Nanobody design against a HicB family antitoxin

The target was a type II toxin-antitoxin system HicB family antitoxin from Thioalkalivibrio, possibly one domain of it: MRYMSYGVRLSRDEAGRYLVTCRDVPEALTDGESQEEALREMGDALRVALAGYVTEGRPIPTPSLTRDGETIVEVDVD

The starting nanobody, numbered sequentially along its chain: QVQLVESGGGLVQAGGSLRLSCAASGSIFNIKAMGWYRQAPGKQRELVAAIVRSGTPIYADSVKGRFTLSRDNAKNTVYLQMNSLKPEDTAVYYCNVRLRGTYWGQGTQVTVSS

In silico complex, binder last:
């Protein structure tokens, strides 16, 4: 079992939803009604995106060092 | 089972405009995000603009104020209006749709000459 840890950024939109982005895996973006929901959705978005990298033969992005204001999301890549 | 049809790329002089479109069809259900990514030779694929379920658009800093993303939900289509194009915008632009899985278009070349 292998985990990758990515830093993600939460921000609040005008409608009060939480937007989550990941600079290392830019196609893993989503939103949620709460921080907890948005982070769960991001875990799934990352899992799906990384599976796509494997299918396409693209190397899985190496997580960057976390910047201020980022939250860590762990993803099982096996 | 998911098809993406991209159009609107091409060659344009710096300062010019292009409009990209991407229509999703097939087994499309509960689109979570849809947008555009680009990849220049020797560079990593990067976000250009995307829209999430709430309708909130996200833009890369390098394109803010110049590019506008809009969505037609009835047609499951996103449009990228690209104004004030610069040579550094030259890349292959890919449409991406996130449902349960992730789907990519074939890419459309945008070339901005000086």

The structures and binding effects described here, however plausible, are computed predictions, not measurements.

1. The first step made Arg53Ser and Ser54Gly in the binder's CDR2 and Gly101Ala in CDR3. Arg53 had grazed target Asp31, Ser54 had hydrogen-bonded to target Asp13 and Asp31, and Gly101 had brushed target Val48. The variant scored level with the starting design, which remained the incumbent. Ser53 and the Gly54 backbone both bonded to Asp31, perhaps offsetting the lost Asp13 bond.

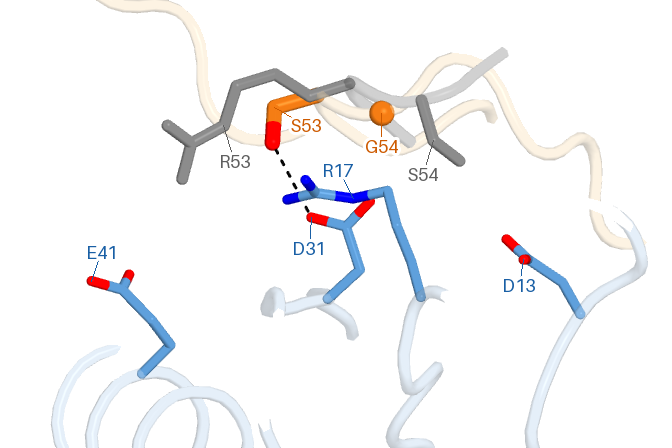
Ser54Gly and Arg53Ser near target Asp13, Arg17, Asp31 and Glu41, with old side chains gray, new ones orange and target residues blue. The close-ups each come from a single predicted structure, whose polar contacts are dashed; the text follows the consensus of the predictions, so the two can differ.

2. Val52Ser, Arg53His and Ser54Thr all fell in CDR2, where Val52 had packed against target Leu19, Leu29, Thr30 and Asp31, beside the Asp31 contacts of the other two. The predicted effect was negative. Ser52 bonded to target Asp13 but left Leu29 and Thr30, while Thr54 made only glancing contacts. Uncovering the leucine patch probably cost more than the new bond repaid.

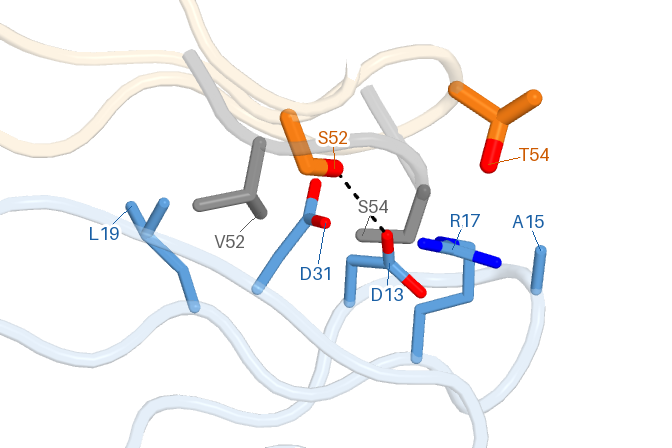
Val52Ser and Ser54Thr near target Asp13, Leu19 and Asp31, with the old binder laid onto the new pose.

3. Next came Lys32Arg in CDR1, Ile58Val and Arg98Ser. Lys32 and Arg98 had both formed salt bridges with target Glu41, Arg98 also touching target Thr30 and Ala45; Ile58 had rested on the two target leucines. This design scored above the incumbent and replaced it. Arg32 bridged target Glu41 and Asp44 and packed on Thr30 and Ala45, Val58 kept the leucines, and Ser98 made no stable contact. One arginine, with its broad charged tip, seemed to cover the work of two basic residues.

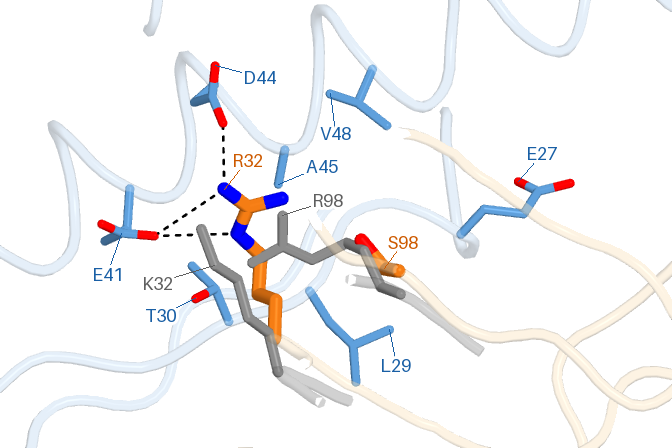
Lys32Arg and Arg98Ser near target Thr30, Glu41, Asp44 and Ala45.

4. Ser98Asn and Leu99Ala changed a serine without lasting contacts and a leucine that skimmed target Val48. By the model, the result was far more likely to bind, and it became the incumbent. Asn98 hydrogen-bonded to the backbones of target Glu27 and Ala45, tying a loop to a helix, while Ala99 still only skimmed Val48. The amide is the likelier explanation, though the edits were not separated.

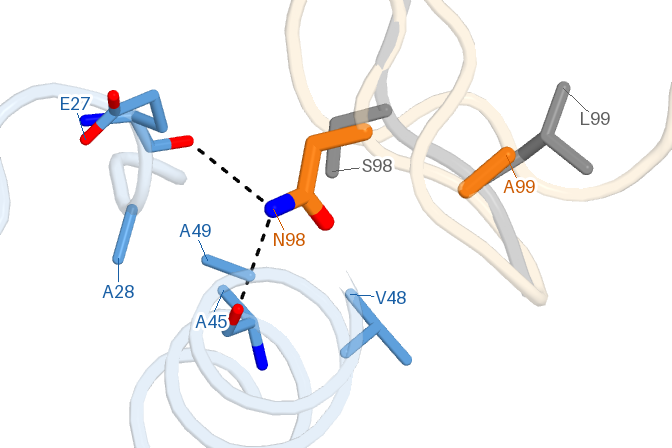
Ser98Asn and Leu99Ala near target Glu27, Ala45 and Val48.

5. This step combined Arg32Lys, Val52Pro and Ser54Arg. Arg32 had held the target's acidic helix, Val52 its leucine patch, and Ser54 its Arg17 and Asp31. The variant scored far below the incumbent. Lys32 kept both salt bridges without the packing, Pro52 touched only Asp31, and Arg54 bonded to the Arg17 backbone. Binder Arg53 also lost a salt bridge it had acquired with target Glu41. The damage was probably shared.

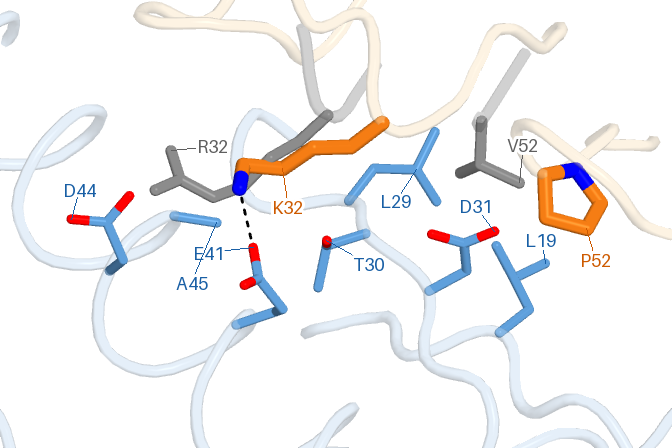
Arg32Lys and Val52Pro near target Leu19, Leu29, Glu41 and Asp44.

6. Arg32His replaced the partner of target Glu41 and Asp44, and Thr102Met a CDR3 residue lying on target Val48. The predicted effect was neutral, so the incumbent stayed. His32 retained the packing and hydrogen-bonded to target Thr30 and Asp44, while Met102 reached target Glu27, Ala49, Gly52 and Tyr53. Either the salt bridges were replaceable or methionine compensated for them.

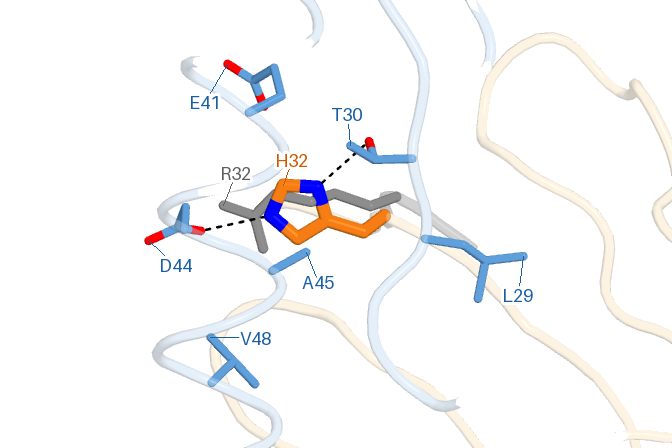
Arg32His near target Thr30, Glu41, Asp44 and Ala45.

7. Ser54Arg was paired with Thr102Tyr, enlarging the residues against target Arg17 and Asp31 and against target Val48, respectively. The design was far less likely to bind, by the model. Yet contacts multiplied: Arg54 bridged target Asp31, Glu33 and Glu37, and Tyr102 bonded to target Arg58. Repulsion between Arg54 and target Arg17, and the loss of binder Arg53's bridge to target Glu41, may have outweighed them.

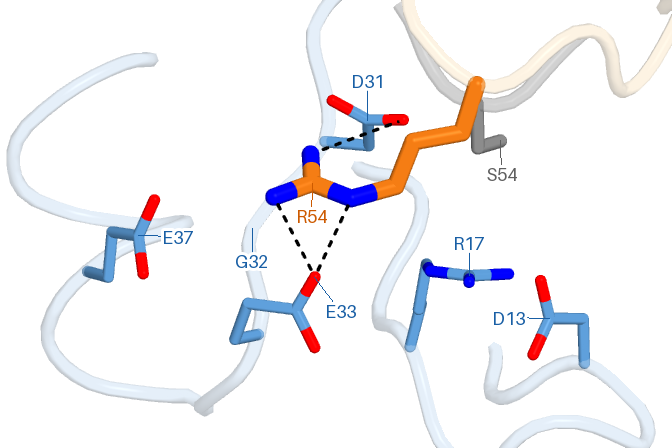
Ser54Arg near target Arg17, Asp31, Glu33 and Glu37.

8. Ala33His, at a residue packed on target Leu29, came with Ser54Lys and Thr102Trp at the Asp31 and Val48 contacts. The predicted effect was strongly negative. His33 bonded to the Leu29 backbone, Lys54 lacked serine's side-chain bond to Asp31, and Trp102 spread over the target helix while binder Trp104 lost its bond to target Glu56. Bulk at any of the three sites could have disturbed the fit.

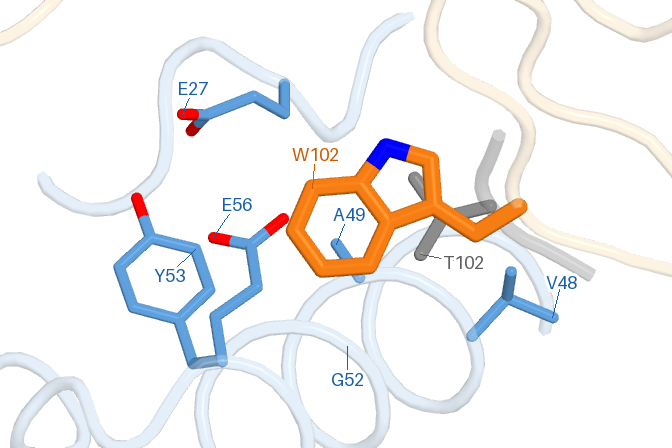
Thr102Trp near target Glu27, Val48, Tyr53 and Glu56.

9. The edits here were Ala50Phe, Arg100Tyr and Thr102Arg. Ala50 had touched target Leu29, Arg100 had grazed target Val48, and Thr102 had packed on it. The variant scored well below the incumbent. Phe50 and Tyr100 found no new partners, Arg102 made no stable contact, and binder Asn98 let go of target Ala45. A long, charged side chain probably suited the nonpolar Val48 surface poorly.

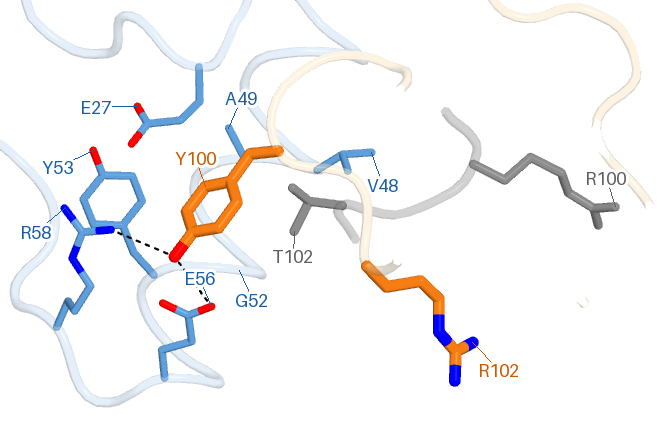
Thr102Arg and Arg100Tyr near target Glu27, Val48 and Arg58.

10. Ala33Ser, Ser54Gly and Thr102Asn revisited the contacts with target Leu29, Asp31 and Val48, respectively. The predicted effect was positive, and all three were carried forward. Ser33 added a bond to the Leu29 backbone, Gly54 kept the backbone bond to Asp31, and Asn102 covered target Ala49 as well as Val48. Modest side chains apparently added contact without crowding, though none can be credited alone.

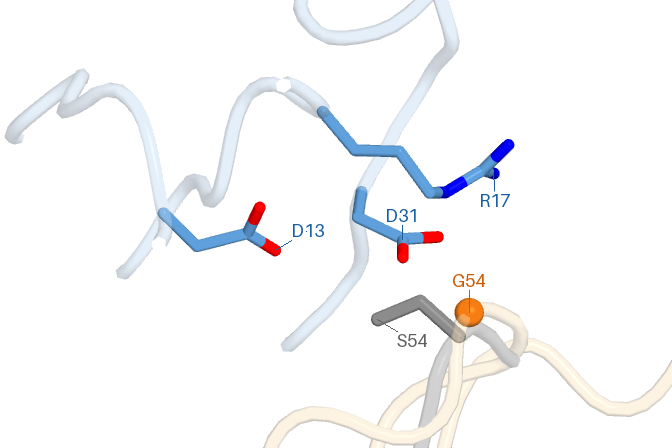
Ser54Gly near target Asp13, Arg17 and Asp31.

11. Arg32Pro, Arg53Tyr and Asn98Ser replaced both arginines paired with target Glu41 and the amide bonded to target Glu27 and Ala45. The design scored far below the new incumbent. The model could not place it reliably, so its contacts are unknown, but losing so many polar anchors together is a plausible cause.

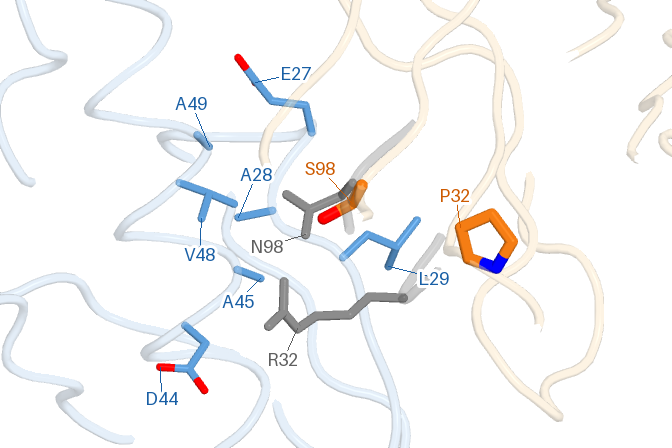
Arg32Pro and Asn98Ser near target Glu27, Asp44 and Ala45, with the variant laid onto the earlier design's pose.

12. Arg32Lys returned, with Thr56Ile and Asn102Pro. Arg32 had bridged the acidic helix, Thr56 had hydrogen-bonded to target Asp13, and Asn102 had covered target Val48 and Ala49. By the model, binding became less likely. Lys32 preserved arginine's contacts this time, but Ile56 moved to target Glu14 and Ala15, and Pro102 exchanged Ala49 for target Gly52. The missing hydroxyl at 56 is a reasonable suspect.

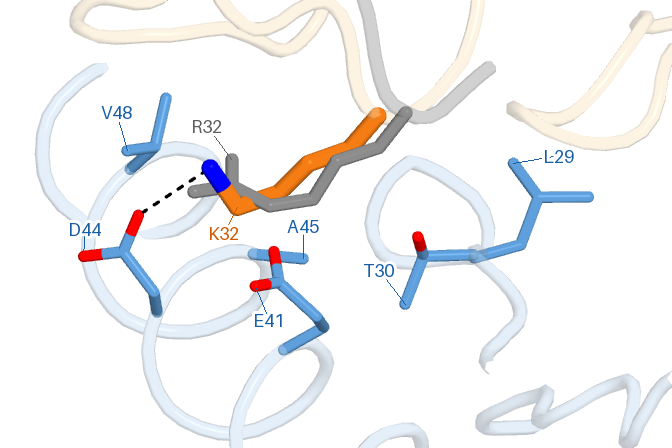
Arg32Lys near target Thr30, Glu41, Asp44 and Ala45.

13. Phe29Ser, Asn98His and Arg100Asp were tried together. Phe29 had made no stable contact, Asn98 had bonded to two target backbone sites, and Arg100 had brushed target Val48. The predicted effect was large and negative. His98 kept the bond to target Ala45 but lost the one to Glu27, and the other two gained nothing. That broken link may have mattered, as may adding a negative charge near an acidic target.

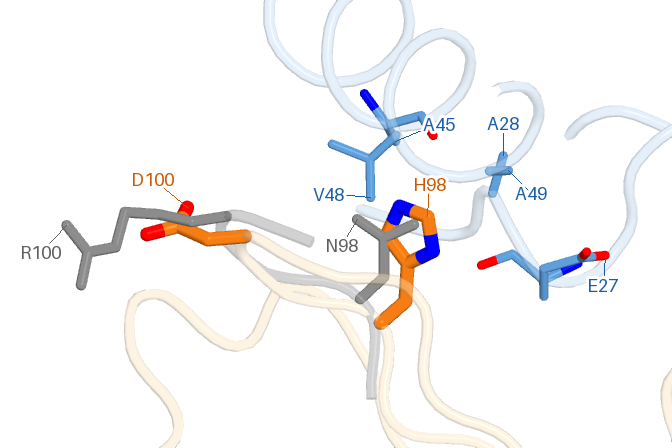
Asn98His and Arg100Asp near target Glu27, Ala45 and Val48.

14. Arg32Gly and Asn98Gln altered the partners of the target's acidic helix and Glu27 backbone, while Asn96Arg changed a residue barely reaching Glu27. The variant was much less likely to bind, by the model, and its placement was uncertain. Glycine cannot form salt bridges, and glutamine may be too long to reproduce asparagine's bonds.

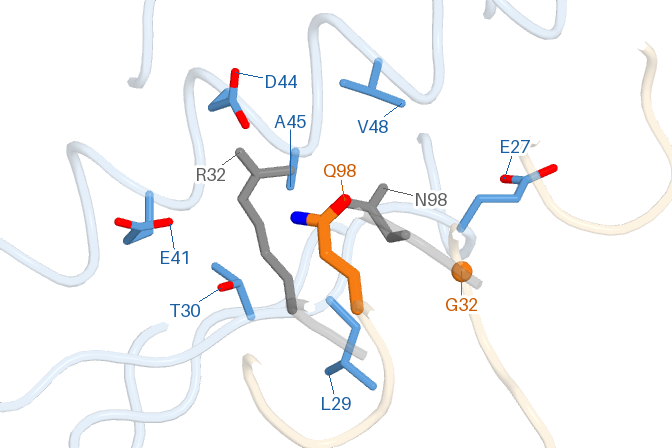
Asn98Gln and Arg32Gly near target Glu27, Glu41, Asp44 and Ala45.

15. Arg32Tyr and Asn98Arg changed the same two anchors, alongside Gly54Asp at the backbone bond to target Asp31. This scored far below the incumbent, again without a trustworthy pose. Restoring the original Arg98 did not rescue the combination, and Asp54 may have been repelled by Asp31.

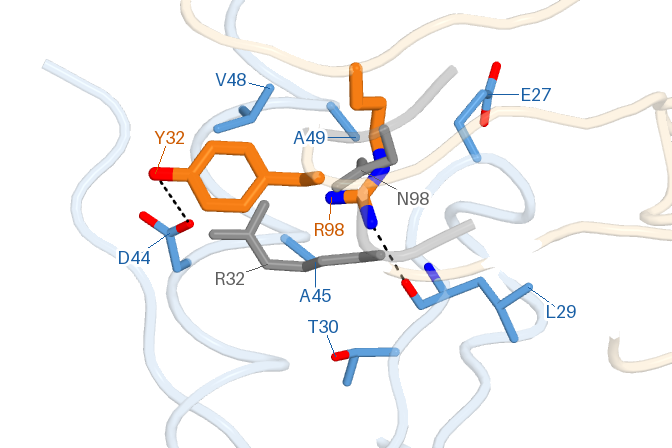
Asn98Arg and Arg32Tyr near target Glu27, Thr30, Asp44 and Ala45.

16. Ser33Ile, Val52Asn and Asn102Gly replaced residues on the target's Leu29 backbone, leucine patch and Val48, respectively. The predicted effect was sharply negative. Ile33 lost the backbone bond, Asn52 traded packing for bonds to target Asp13 and Asp31, and Gly102 scarcely reached Val48. The pose shifted, and binder Arg32 left target Asp44 for Asp31 and Glu37. As in step 2, polar bonds seemed a poor substitute for valine's packing.

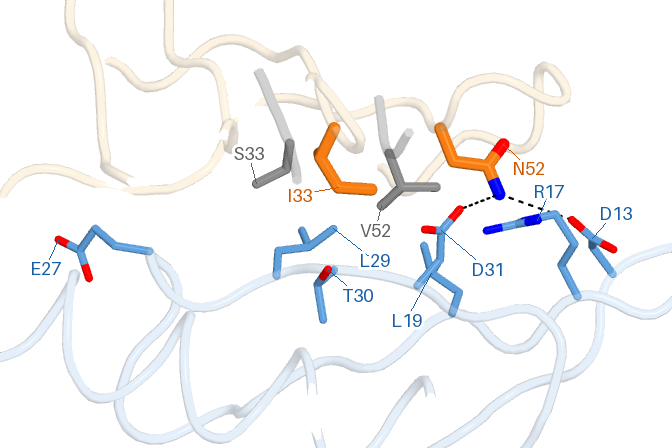
Val52Asn and Ser33Ile near target Asp13, Leu19, Leu29 and Asp31.

17. Arg32Thr and Ser33Phe changed the CDR1 pair holding target Glu41, Asp44 and Leu29. The design scored far below the incumbent and could not be positioned with confidence. Threonine presumably fell short of the acids, and phenylalanine may have crowded Leu29.

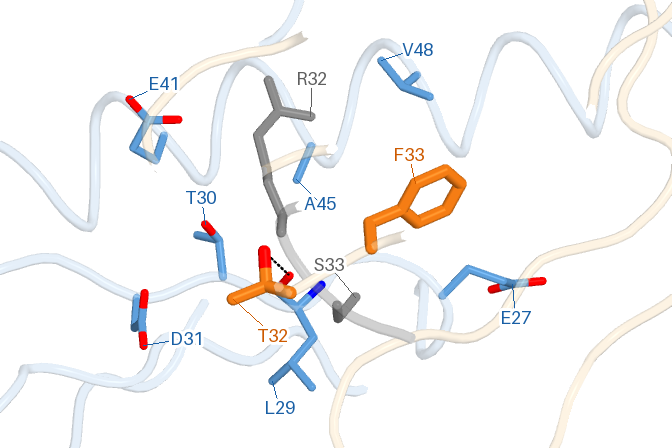
Arg32Thr and Ser33Phe near target Leu29, Thr30 and Glu41.

The best design came from step 10, carrying Lys32Arg, Ala33Ser, Ser54Gly, Ile58Val, Arg98Asn, Leu99Ala and Thr102Asn relative to the start. It scored far above the starting design, with a confidently predicted interface: QVQLVESGGGLVQAGGSLRLSCAASGSIFNIRSMGWYRQAPGKQRELVAAIVRGGTPVYADSVKGRFTLSRDNAKNTVYLQMNSLKPEDTAVYYCNVNARGNYWGQGTQVTVSS

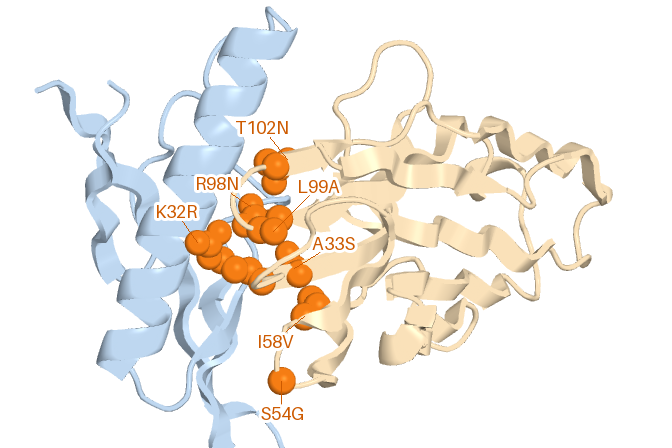
The whole final complex, with the target pale blue, the binder pale orange and side chains that differ from the start as orange spheres.

Because edits came in groups, single-position preferences remain inferences. The predictions favor arginine at binder position 32 against target Glu41 and Asp44, supported by Arg53, although histidine at 32 was tolerated alongside Met102. They favor Asn98 linking the target's Glu27 and Ala45 backbones, and a small residue at 33, ideally serine, against its Leu29. Valines at 52 and 58 cover the target leucines, Thr56 bonds to target Asp13, and glycine or serine at 54 fits beside target Asp31. Position 102 suits a moderate, uncharged side chain over target Val48 and Ala49. Framework Tyr37 and Trp104, never edited, hold target Pro26, Glu27 and Glu56.

The predictions disfavor polar residues or proline at 52, large or charged residues at 54, bulk at 33, aromatics or arginine at 102, and replacing Arg32 and Asn98 together. Extra contacts alone did not make a design more likely to bind, by the model.